The target is an IraD/Gp25-like domain-containing protein from Comamonadaceae.

Target sequence: MMNVKTGRRLDYSAHISQSITDILTTPIGSRLMRRGYGSFIPQLIDQPMTDANILRLQAATAQAIMKHEPRTRLTRAALAFDASGRAVMQIERKDRGQASTRRQNISIQPGAGT

Starting antibody Fv, with each chain numbered sequentially: VH: QVQLQQSDAELVKPGASVKISCKASGYTFTKHWMHWAKQKPEQGLEWIGYIDPKNGYAKYNEKFKGKATLTADKSSSTAYMQLNSLTSEDSAVYFCKRQDQPHWGQGTTLTVSS VL: DIQMTQSPASLSVSVGETVTITCRASENVFDFLAWYQQKQGKSPQLLVYAADELEDGVPSRFSGSGSGTQYSLKINSLQSEDFGSYYCQHYRNFRYTFGGGTRLEIK

Predicted starting complex, target first:
Amino acid sequence: MMNVKTGRRLDYSAHISQSITDILTTPIGSRLMRRGYGSFIPQLIDQPMTDANILRLQAATAQAIMKHEPRTRLTRAALAFDASGRAVMQIERKDRGQASTRRQNISIQPGAGT
Amino acid sequence: QVQLQQSDAELVKPGASVKISCKASGYTFTKHWMHWAKQKPEQGLEWIGYIDPKNGYAKYNEKFKGKATLTADKSSSTAYMQLNSLTSEDSAVYFCKRQDQPHWGQGTTLTVSS
Amino acid sequence: DIQMTQSPASLSVSVGETVTITCRASENVFDFLAWYQQKQGKSPQLLVYAADELEDGVPSRFSGSGSGTQYSLKINSLQSEDFGSYYCQHYRNFRYTFGGGTRLEIK
């Protein structure tokens, strides 16, 4: 792997970002070798977007990251539609060994079946 | 070509109710939320609420709970806003708007006059 | 509810000038912030979303910036068609609040 110092930090951060995206978009029970892996977000996003469901989505995000991605911790989360009409979870996280927080957008739109 | 065609201007007496329509064409009505906004002369825009036509769930700005009722008719691809117990404070231009691209209806002027 | 405070309320400027309009949120809106332009008698038109993303077809003289609770719309080299009203709107957590608006008038 070719590295400049910035490139190594991007590889670390990019791996965490990829992991978080996979965790949040994987339905719990859908991985044969890791049935506890994933989140409830795929199920919750199909329900009406009540204030209670928004809170459940934020809590599910925090719980899934805490359980499955130990290299980071969630500091904030928010939801919105982007310009294309897709639901986006925006998180702020603090990665281990990094001085500042990092922002990540995750598309949590329902997949197949709609 | 997405189009949102709103019903004609209304002149109504205080205490009455009115139902403003927003007929959608050029897209799949049930795949996009519909928003409503109010604009009084010399005043800014106020968000009233949205409806998800797929499931009928509506979310309201707290200021409009009890004043506005949002519905959607899938068969006619038409969203509706009913305003109850009209007063002169309800005189305004009302807009429908699709969530994901900034497609606005042309506006419906409501005049509440004795 | 997240409050949006927009300033100035009105601005009188000449063609060719550069203007900046600001919007302050009472809470972090996570860059879920849009800017709209409205000309008299017309529906609002989206200029910027996600704080700094220009909508397709919007001239590059418009730019959005900011983060957290502080956001700005900048119009470089103002053109005659830019006069009208401007509104910010947050859309965090599927709740929506417009700022009070800024009327941009010819000096």

All structures and binding changes here are computational predictions, and none has been confirmed by measurement.

## Light-chain N93M

Light-chain Asn93, in CDR-L3, rests against target Ile54 and hydrogen-bonds to Gln58 and the backbone of Leu79. In the prediction, swapping it for methionine seems to hurt binding, so the starting design remains the baseline.

Methionine touches target Ala78 and Leu79 and keeps the backbone-to-backbone bond, but it cannot replace the amide's hydrogen bonds. The salt bridge from light-chain Arg95 to target Asp51 also disappears. These polar losses probably outweigh the new packing.

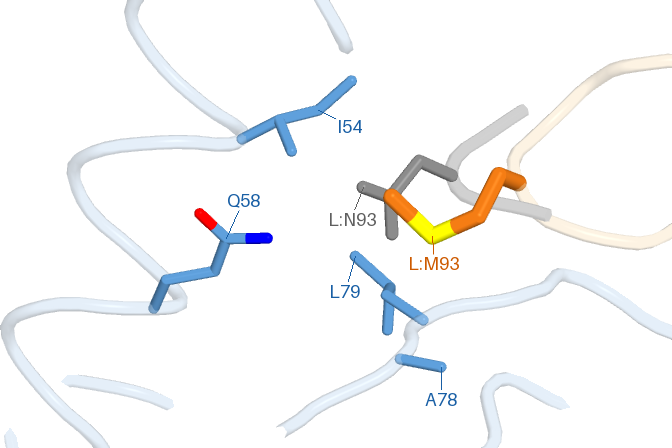
Light-chain N93M near target Ile54, Gln58, Ala78 and Leu79, with the old side chain gray, the new one orange and target residues blue. Dashes in these pictures mark polar contacts in a single prediction; the text goes by what most predictions agree on, which may be fewer bonds.

## Light-chain F30L

In CDR-L1, light-chain Phe30 lies across target Arg76, Ala77, Ala78 and Gln90, and its backbone hydrogen-bonds to Gln90. The leucine swap is predicted to be affinity-neutral and is not kept.

Leucine retains the Arg76 contact and the hydrogen bond, while light-chain Asn93 loses touch with target Ile54. The ring's wider reach apparently adds little.

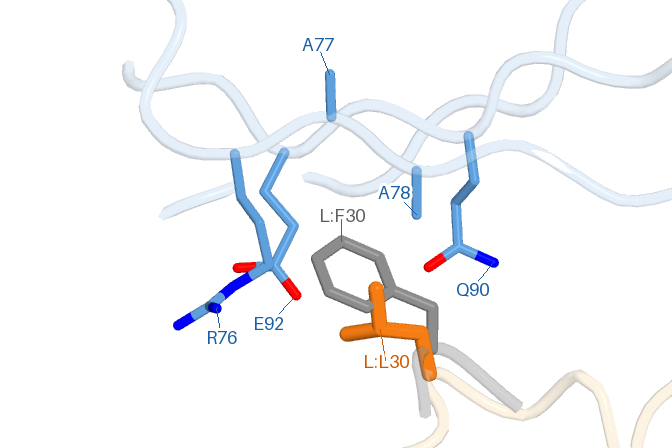
Light-chain F30L beside target Arg76, Ala77, Ala78 and Gln90.

## Heavy-chain Y57T

Heavy-chain Tyr57, in CDR-H2, covers a target loop made of Pro48, Met49 and Thr50. Where threonine takes its place, predicted affinity falls sharply, and the baseline stands.

This candidate cannot be placed reliably on the target. A short, branched side chain probably cannot stand in for a broad ring lying against proline and methionine.

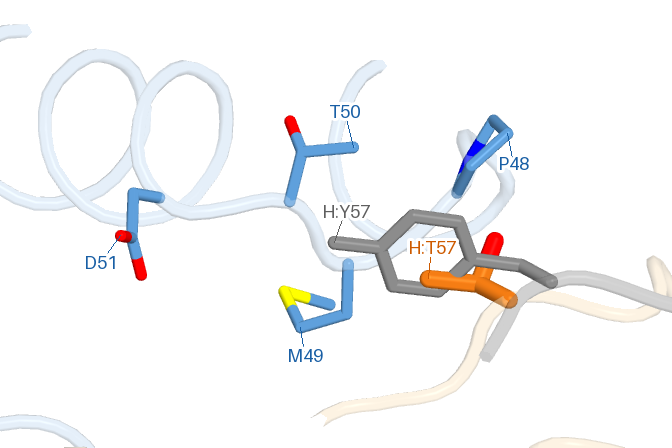
Heavy-chain Y57T with target Pro48, Met49, Thr50 and Asp51.

## Heavy-chain Y50K

Also in CDR-H2, heavy-chain Tyr50 hydrogen-bonds to the backbone of target Met49. With Y50K applied, binding is expected to be greatly reduced, and the swap is dropped.

No dependable binding arrangement emerges. Lysine can donate hydrogen bonds too, but a flexible, charged chain is likely a poor substitute for a rigidly held hydroxyl beside a hydrophobic residue.

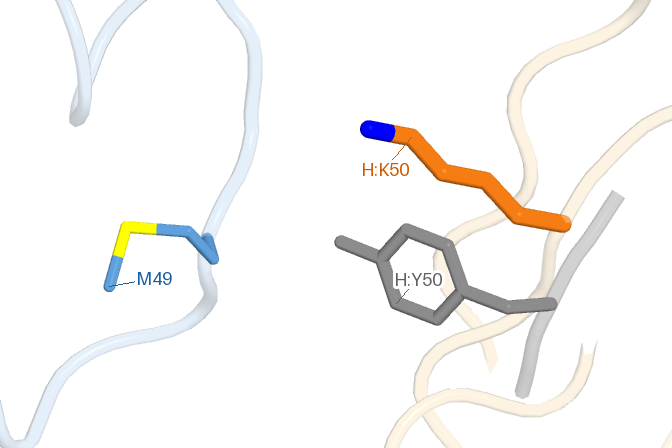
Heavy-chain Y50K next to target Met49.

## Heavy-chain K31N

Heavy-chain Lys31 sits in CDR-H1 with no consistent hold on the target. Changing it to asparagine seems not to matter for predicted binding, so lysine stays.

Asparagine finds no lasting partner either, which probably explains why losing the charge has so little effect.

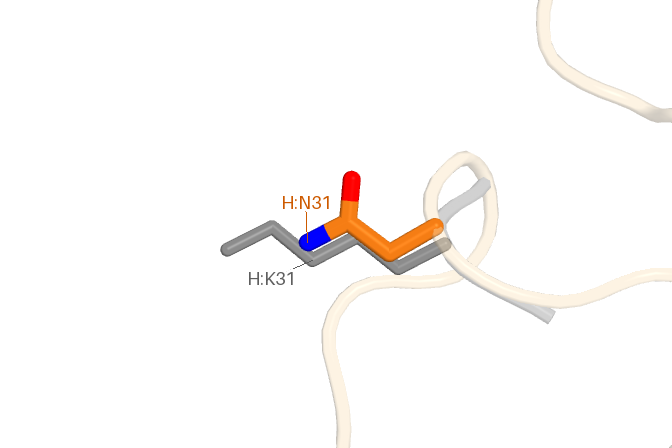
Heavy-chain K31N, with no target residue close enough to draw.

## Light-chain F32M

Light-chain Phe32, in CDR-L1, presses against target Ala78, Leu79, Ala80 and Gln90. The methionine candidate comes out affinity-neutral in the model, leaving the baseline unchanged.

Methionine reaches the same residues, and heavy-chain Lys31 picks up a contact with target Ala112. Small alanine side chains leave this strand surface open to a bulky hydrophobic partner, which apparently need not be aromatic.

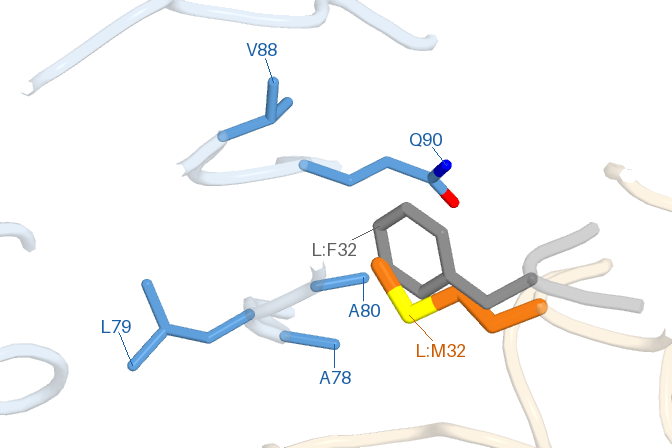
Light-chain F32M over target Ala78, Leu79, Ala80, Val88 and Gln90.

## Heavy-chain W33Y

Heavy-chain Trp33, in CDR-H1, touches target Met49 and Phe81. Where W33Y is made, predicted affinity is preserved, and the baseline keeps its tryptophan.

Tyrosine holds on to Phe81 but not Met49, and heavy-chain Gln101 gains a backbone hydrogen bond with target Ala83. A smaller aromatic seems sufficient, although the new bond could be masking a loss.

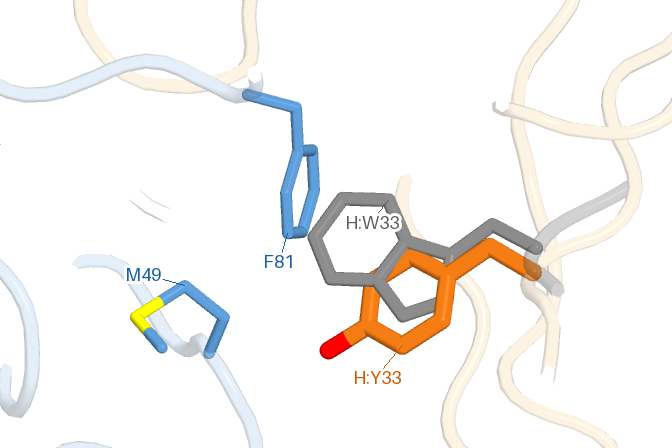
Heavy-chain W33Y alongside target Met49 and Phe81.

## Light-chain F32G

This candidate removes the light-chain Phe32 side chain that covers target Ala78, Leu79, Ala80 and Gln90. With glycine there, modelled binding is much weaker, and the swap is discarded.

The complex no longer settles into a trustworthy arrangement. Read alongside F32M, this suggests that the position needs hydrophobic bulk. Glycine leaves a gap and may loosen the loop too.

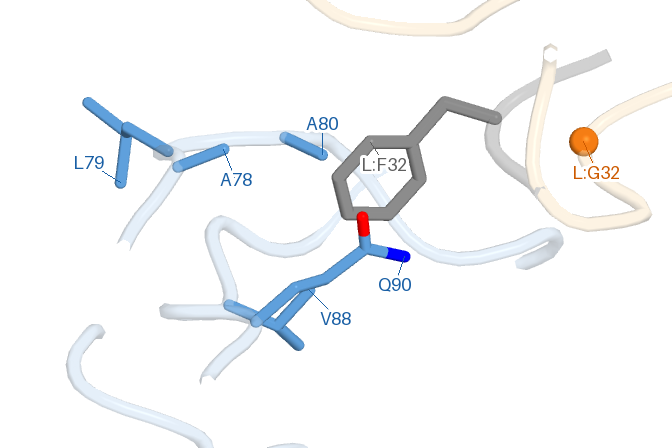
Light-chain F32G with target Ala78, Leu79, Ala80, Val88 and Gln90.

## Light-chain R92N

Light-chain Arg92, in CDR-L3, only grazes target Ala77, Ala78 and Leu79. Swapping in asparagine seems to help predicted binding, and this candidate becomes the baseline.

Asparagine just brushes Ala78 and Leu79, while heavy-chain Gln101 gains a backbone hydrogen bond with target Ala83. That bond also appears with heavy-chain W33Y, which brings no benefit, so the contacts do not clearly explain the gain. Possibly a long, charged side chain fits awkwardly beside this nonpolar stretch.

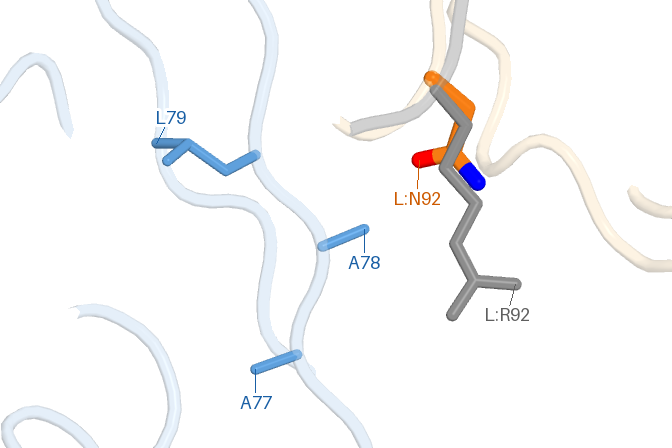
Light-chain R92N near target Ala77, Ala78 and Leu79.

## Light-chain F94Y

Light-chain Phe94, in CDR-L3, nestles among target Met49, Ile54, Leu79, Ala80 and Phe81. The tyrosine swap is predicted to be strongly affinity-reducing and is not carried forward.

Tyrosine touches the same residues, so the contacts alone do not account for the drop. Its hydroxyl may crowd this hydrophobic pocket, or be stripped of water without finding a hydrogen-bond partner.

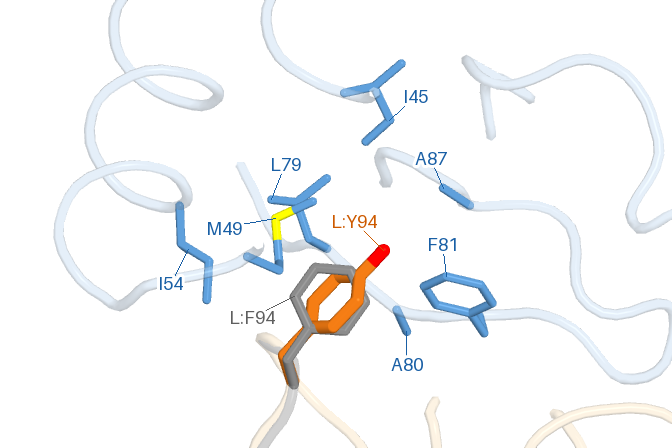
Light-chain F94Y among target Ile45, Met49, Ile54, Leu79, Ala80, Phe81 and Ala87.

## Light-chain F94G

Here light-chain Phe94 gives way to glycine, taking the ring out of the target pocket around Met49, Ile54 and Phe81. Predicted affinity drops steeply, and phenylalanine stays.

The model finds no convincing way to dock this candidate. Together, the tyrosine and glycine results suggest a pocket that needs filling, and with something closely fitted and nonpolar.

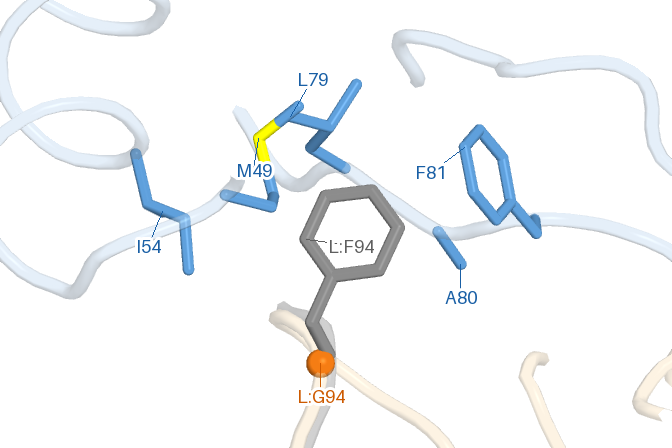
Light-chain F94G laid onto the earlier design's pose, with target Met49, Ile54, Leu79, Ala80 and Phe81.

## Light-chain D31F

Light-chain Asp31, in CDR-L1, forms a salt bridge with target Arg103. With D31F applied, binding is expected to be reduced, so the baseline holds.

Phenylalanine still leans against Arg103. Aromatic rings can pair well with arginine, but here the opposite charge appears to be worth more.

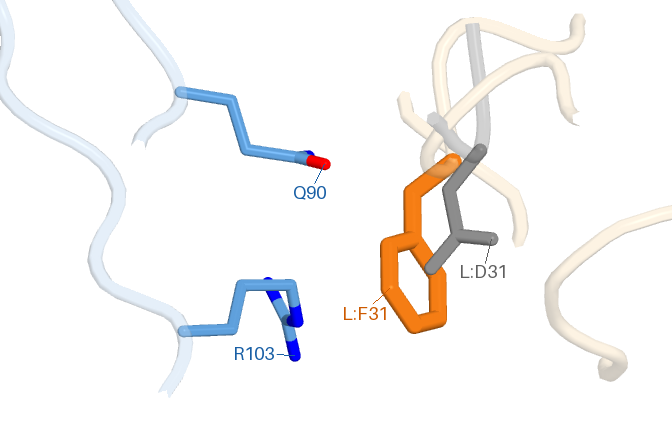
Light-chain D31F beside target Gln90 and Arg103.

## Heavy-chain Y57L

Leucine now replaces heavy-chain Tyr57, the ring over target Pro48, Met49 and Thr50. The swap seems to hurt predicted binding badly and is set aside.

As with threonine, the binder's placement becomes uncertain. Hydrophobicity alone is apparently not enough, which points to tyrosine's flat face or longer reach as the useful feature.

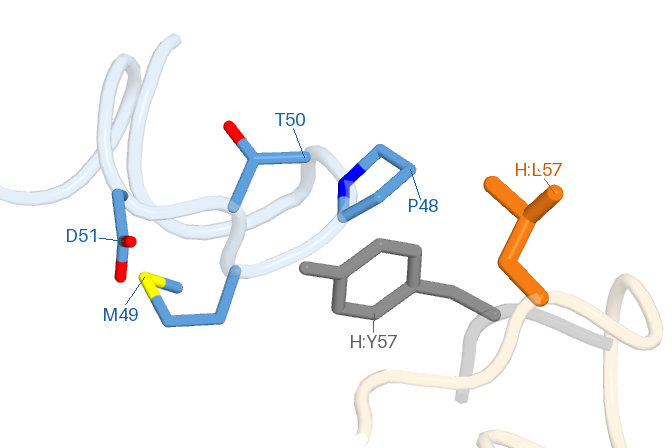
Heavy-chain Y57L laid onto the earlier design's pose, with target Pro48, Met49, Thr50 and Asp51.

## Heavy-chain T28I

In the baseline, heavy-chain Thr28 of CDR-H1 uses both its backbone and side chain to hydrogen-bond with the backbone of target Thr114. The isoleucine swap is computed to be affinity-neutral and is not adopted.

Isoleucine makes no persistent contact with the target. Thr114 ends the target sequence and is probably mobile, so bonds to it may be worth little.

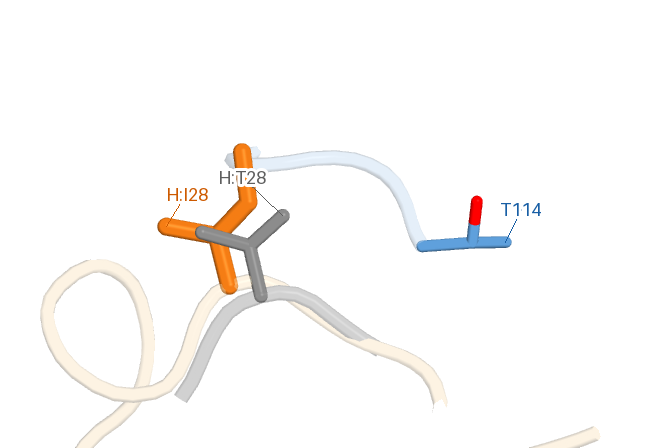
Heavy-chain T28I near target Thr114.

## Heavy-chain Q101L

Heavy-chain Gln101, in CDR-H3, meets target Ala83 through a backbone-to-backbone hydrogen bond. Where Q101L is made, predicted affinity climbs, and the swap joins light-chain R92N in the baseline.

Leucine keeps that bond and adds side-chain contact with Ala83, a natural match for alanine's methyl group. Elsewhere, heavy-chain Lys54 gains a salt bridge to target Asp46, and heavy-chain Gln99 bonds to the backbone of target Gly85.

Some contacts fade: heavy-chain Asp100 leaves target Gly85, light-chain Phe32 leaves target Val88, and the light-chain Asn93 side chain releases the backbone of target Leu79. The gain may reflect both the new packing and this wider resettling.

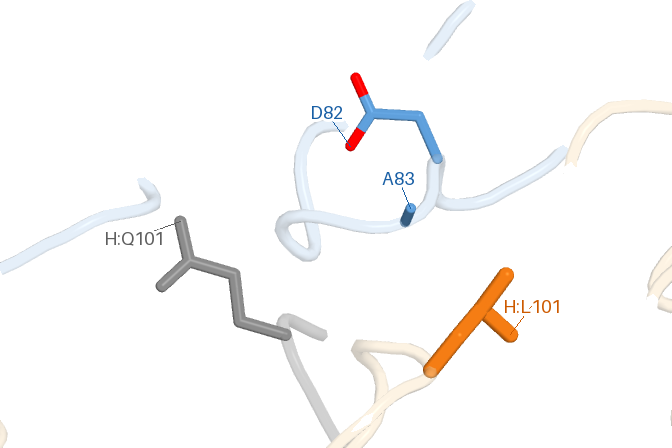
Heavy-chain Q101L beside target Asp82 and Ala83, with the old binder laid onto the new pose.

## Light-chain E55A

Light-chain Glu55, in CDR-L2, has no regular partner on the target. Predicted binding is maintained with alanine in its place, and the baseline is unchanged.

Alanine does not engage the target either, so the position probably lies outside the working interface.

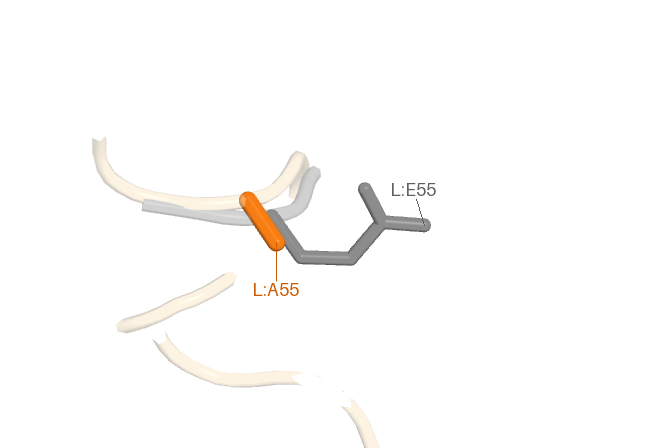
Light-chain E55A, with no target residue within drawing range.

## Light-chain Y96L

Light-chain Tyr96, in CDR-L3, makes no sustained contact with the target. The leucine swap seems not to matter for predicted binding and is left out.

Leucine reaches target Phe81, but heavy-chain Trp33 loses that same contact. Light-chain Phe32 also slips off target Ala78, and light-chain Asn93 loses its backbone bond with target Leu79. The gain and losses plausibly cancel.

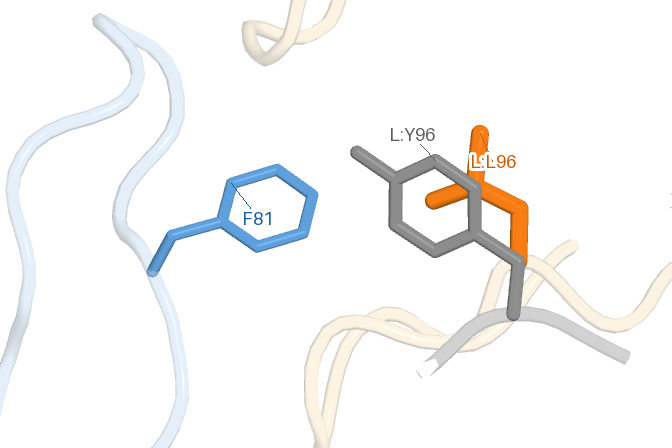
Light-chain Y96L next to target Phe81.

## What the target wants

The best design combines light-chain R92N with heavy-chain Q101L. It is predicted to bind far better than the starting antibody, although confidence in its modelled interface is only moderate.

Final sequence: VH: QVQLQQSDAELVKPGASVKISCKASGYTFTKHWMHWAKQKPEQGLEWIGYIDPKNGYAKYNEKFKGKATLTADKSSSTAYMQLNSLTSEDSAVYFCKRQDLPHWGQGTTLTVSS VL: DIQMTQSPASLSVSVGETVTITCRASENVFDFLAWYQQKQGKSPQLLVYAADELEDGVPSRFSGSGSGTQYSLKINSLQSEDFGSYYCQHYNNFRYTFGGGTRLEIK

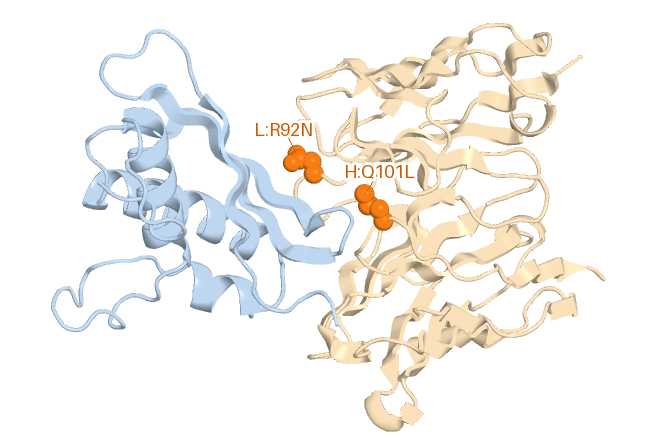
The whole final complex, with the target pale blue, the binder pale orange and the side chains changed from the start as orange spheres.

The predictions favor a closely fitted hydrophobic center. Light-chain Phe94 fills the pocket around target Met49, Ile54 and Phe81, and light-chain position 32 needs bulk, either phenylalanine or methionine, over target Ala78 to Ala80. Against the target's Pro48 to Thr50 loop, tyrosine is preferred at heavy-chain positions 50 and 57, for a hydrogen bond and a broad ring respectively.

Around that center, the predictions favor light-chain Asp31 opposite target Arg103, asparagine at light-chain positions 92 and 93, and heavy-chain Leu101 against target Ala83. Light-chain position 30 and heavy-chain position 33 tolerate the somewhat smaller side chains tried.

The swaps to avoid, on these predictions, are those that empty the hydrophobic sites, add a hydroxyl at light-chain position 94, remove the ring from heavy-chain Tyr50 or Tyr57, or trade the polar interactions of light-chain Asp31 and Asn93 for nonpolar contact.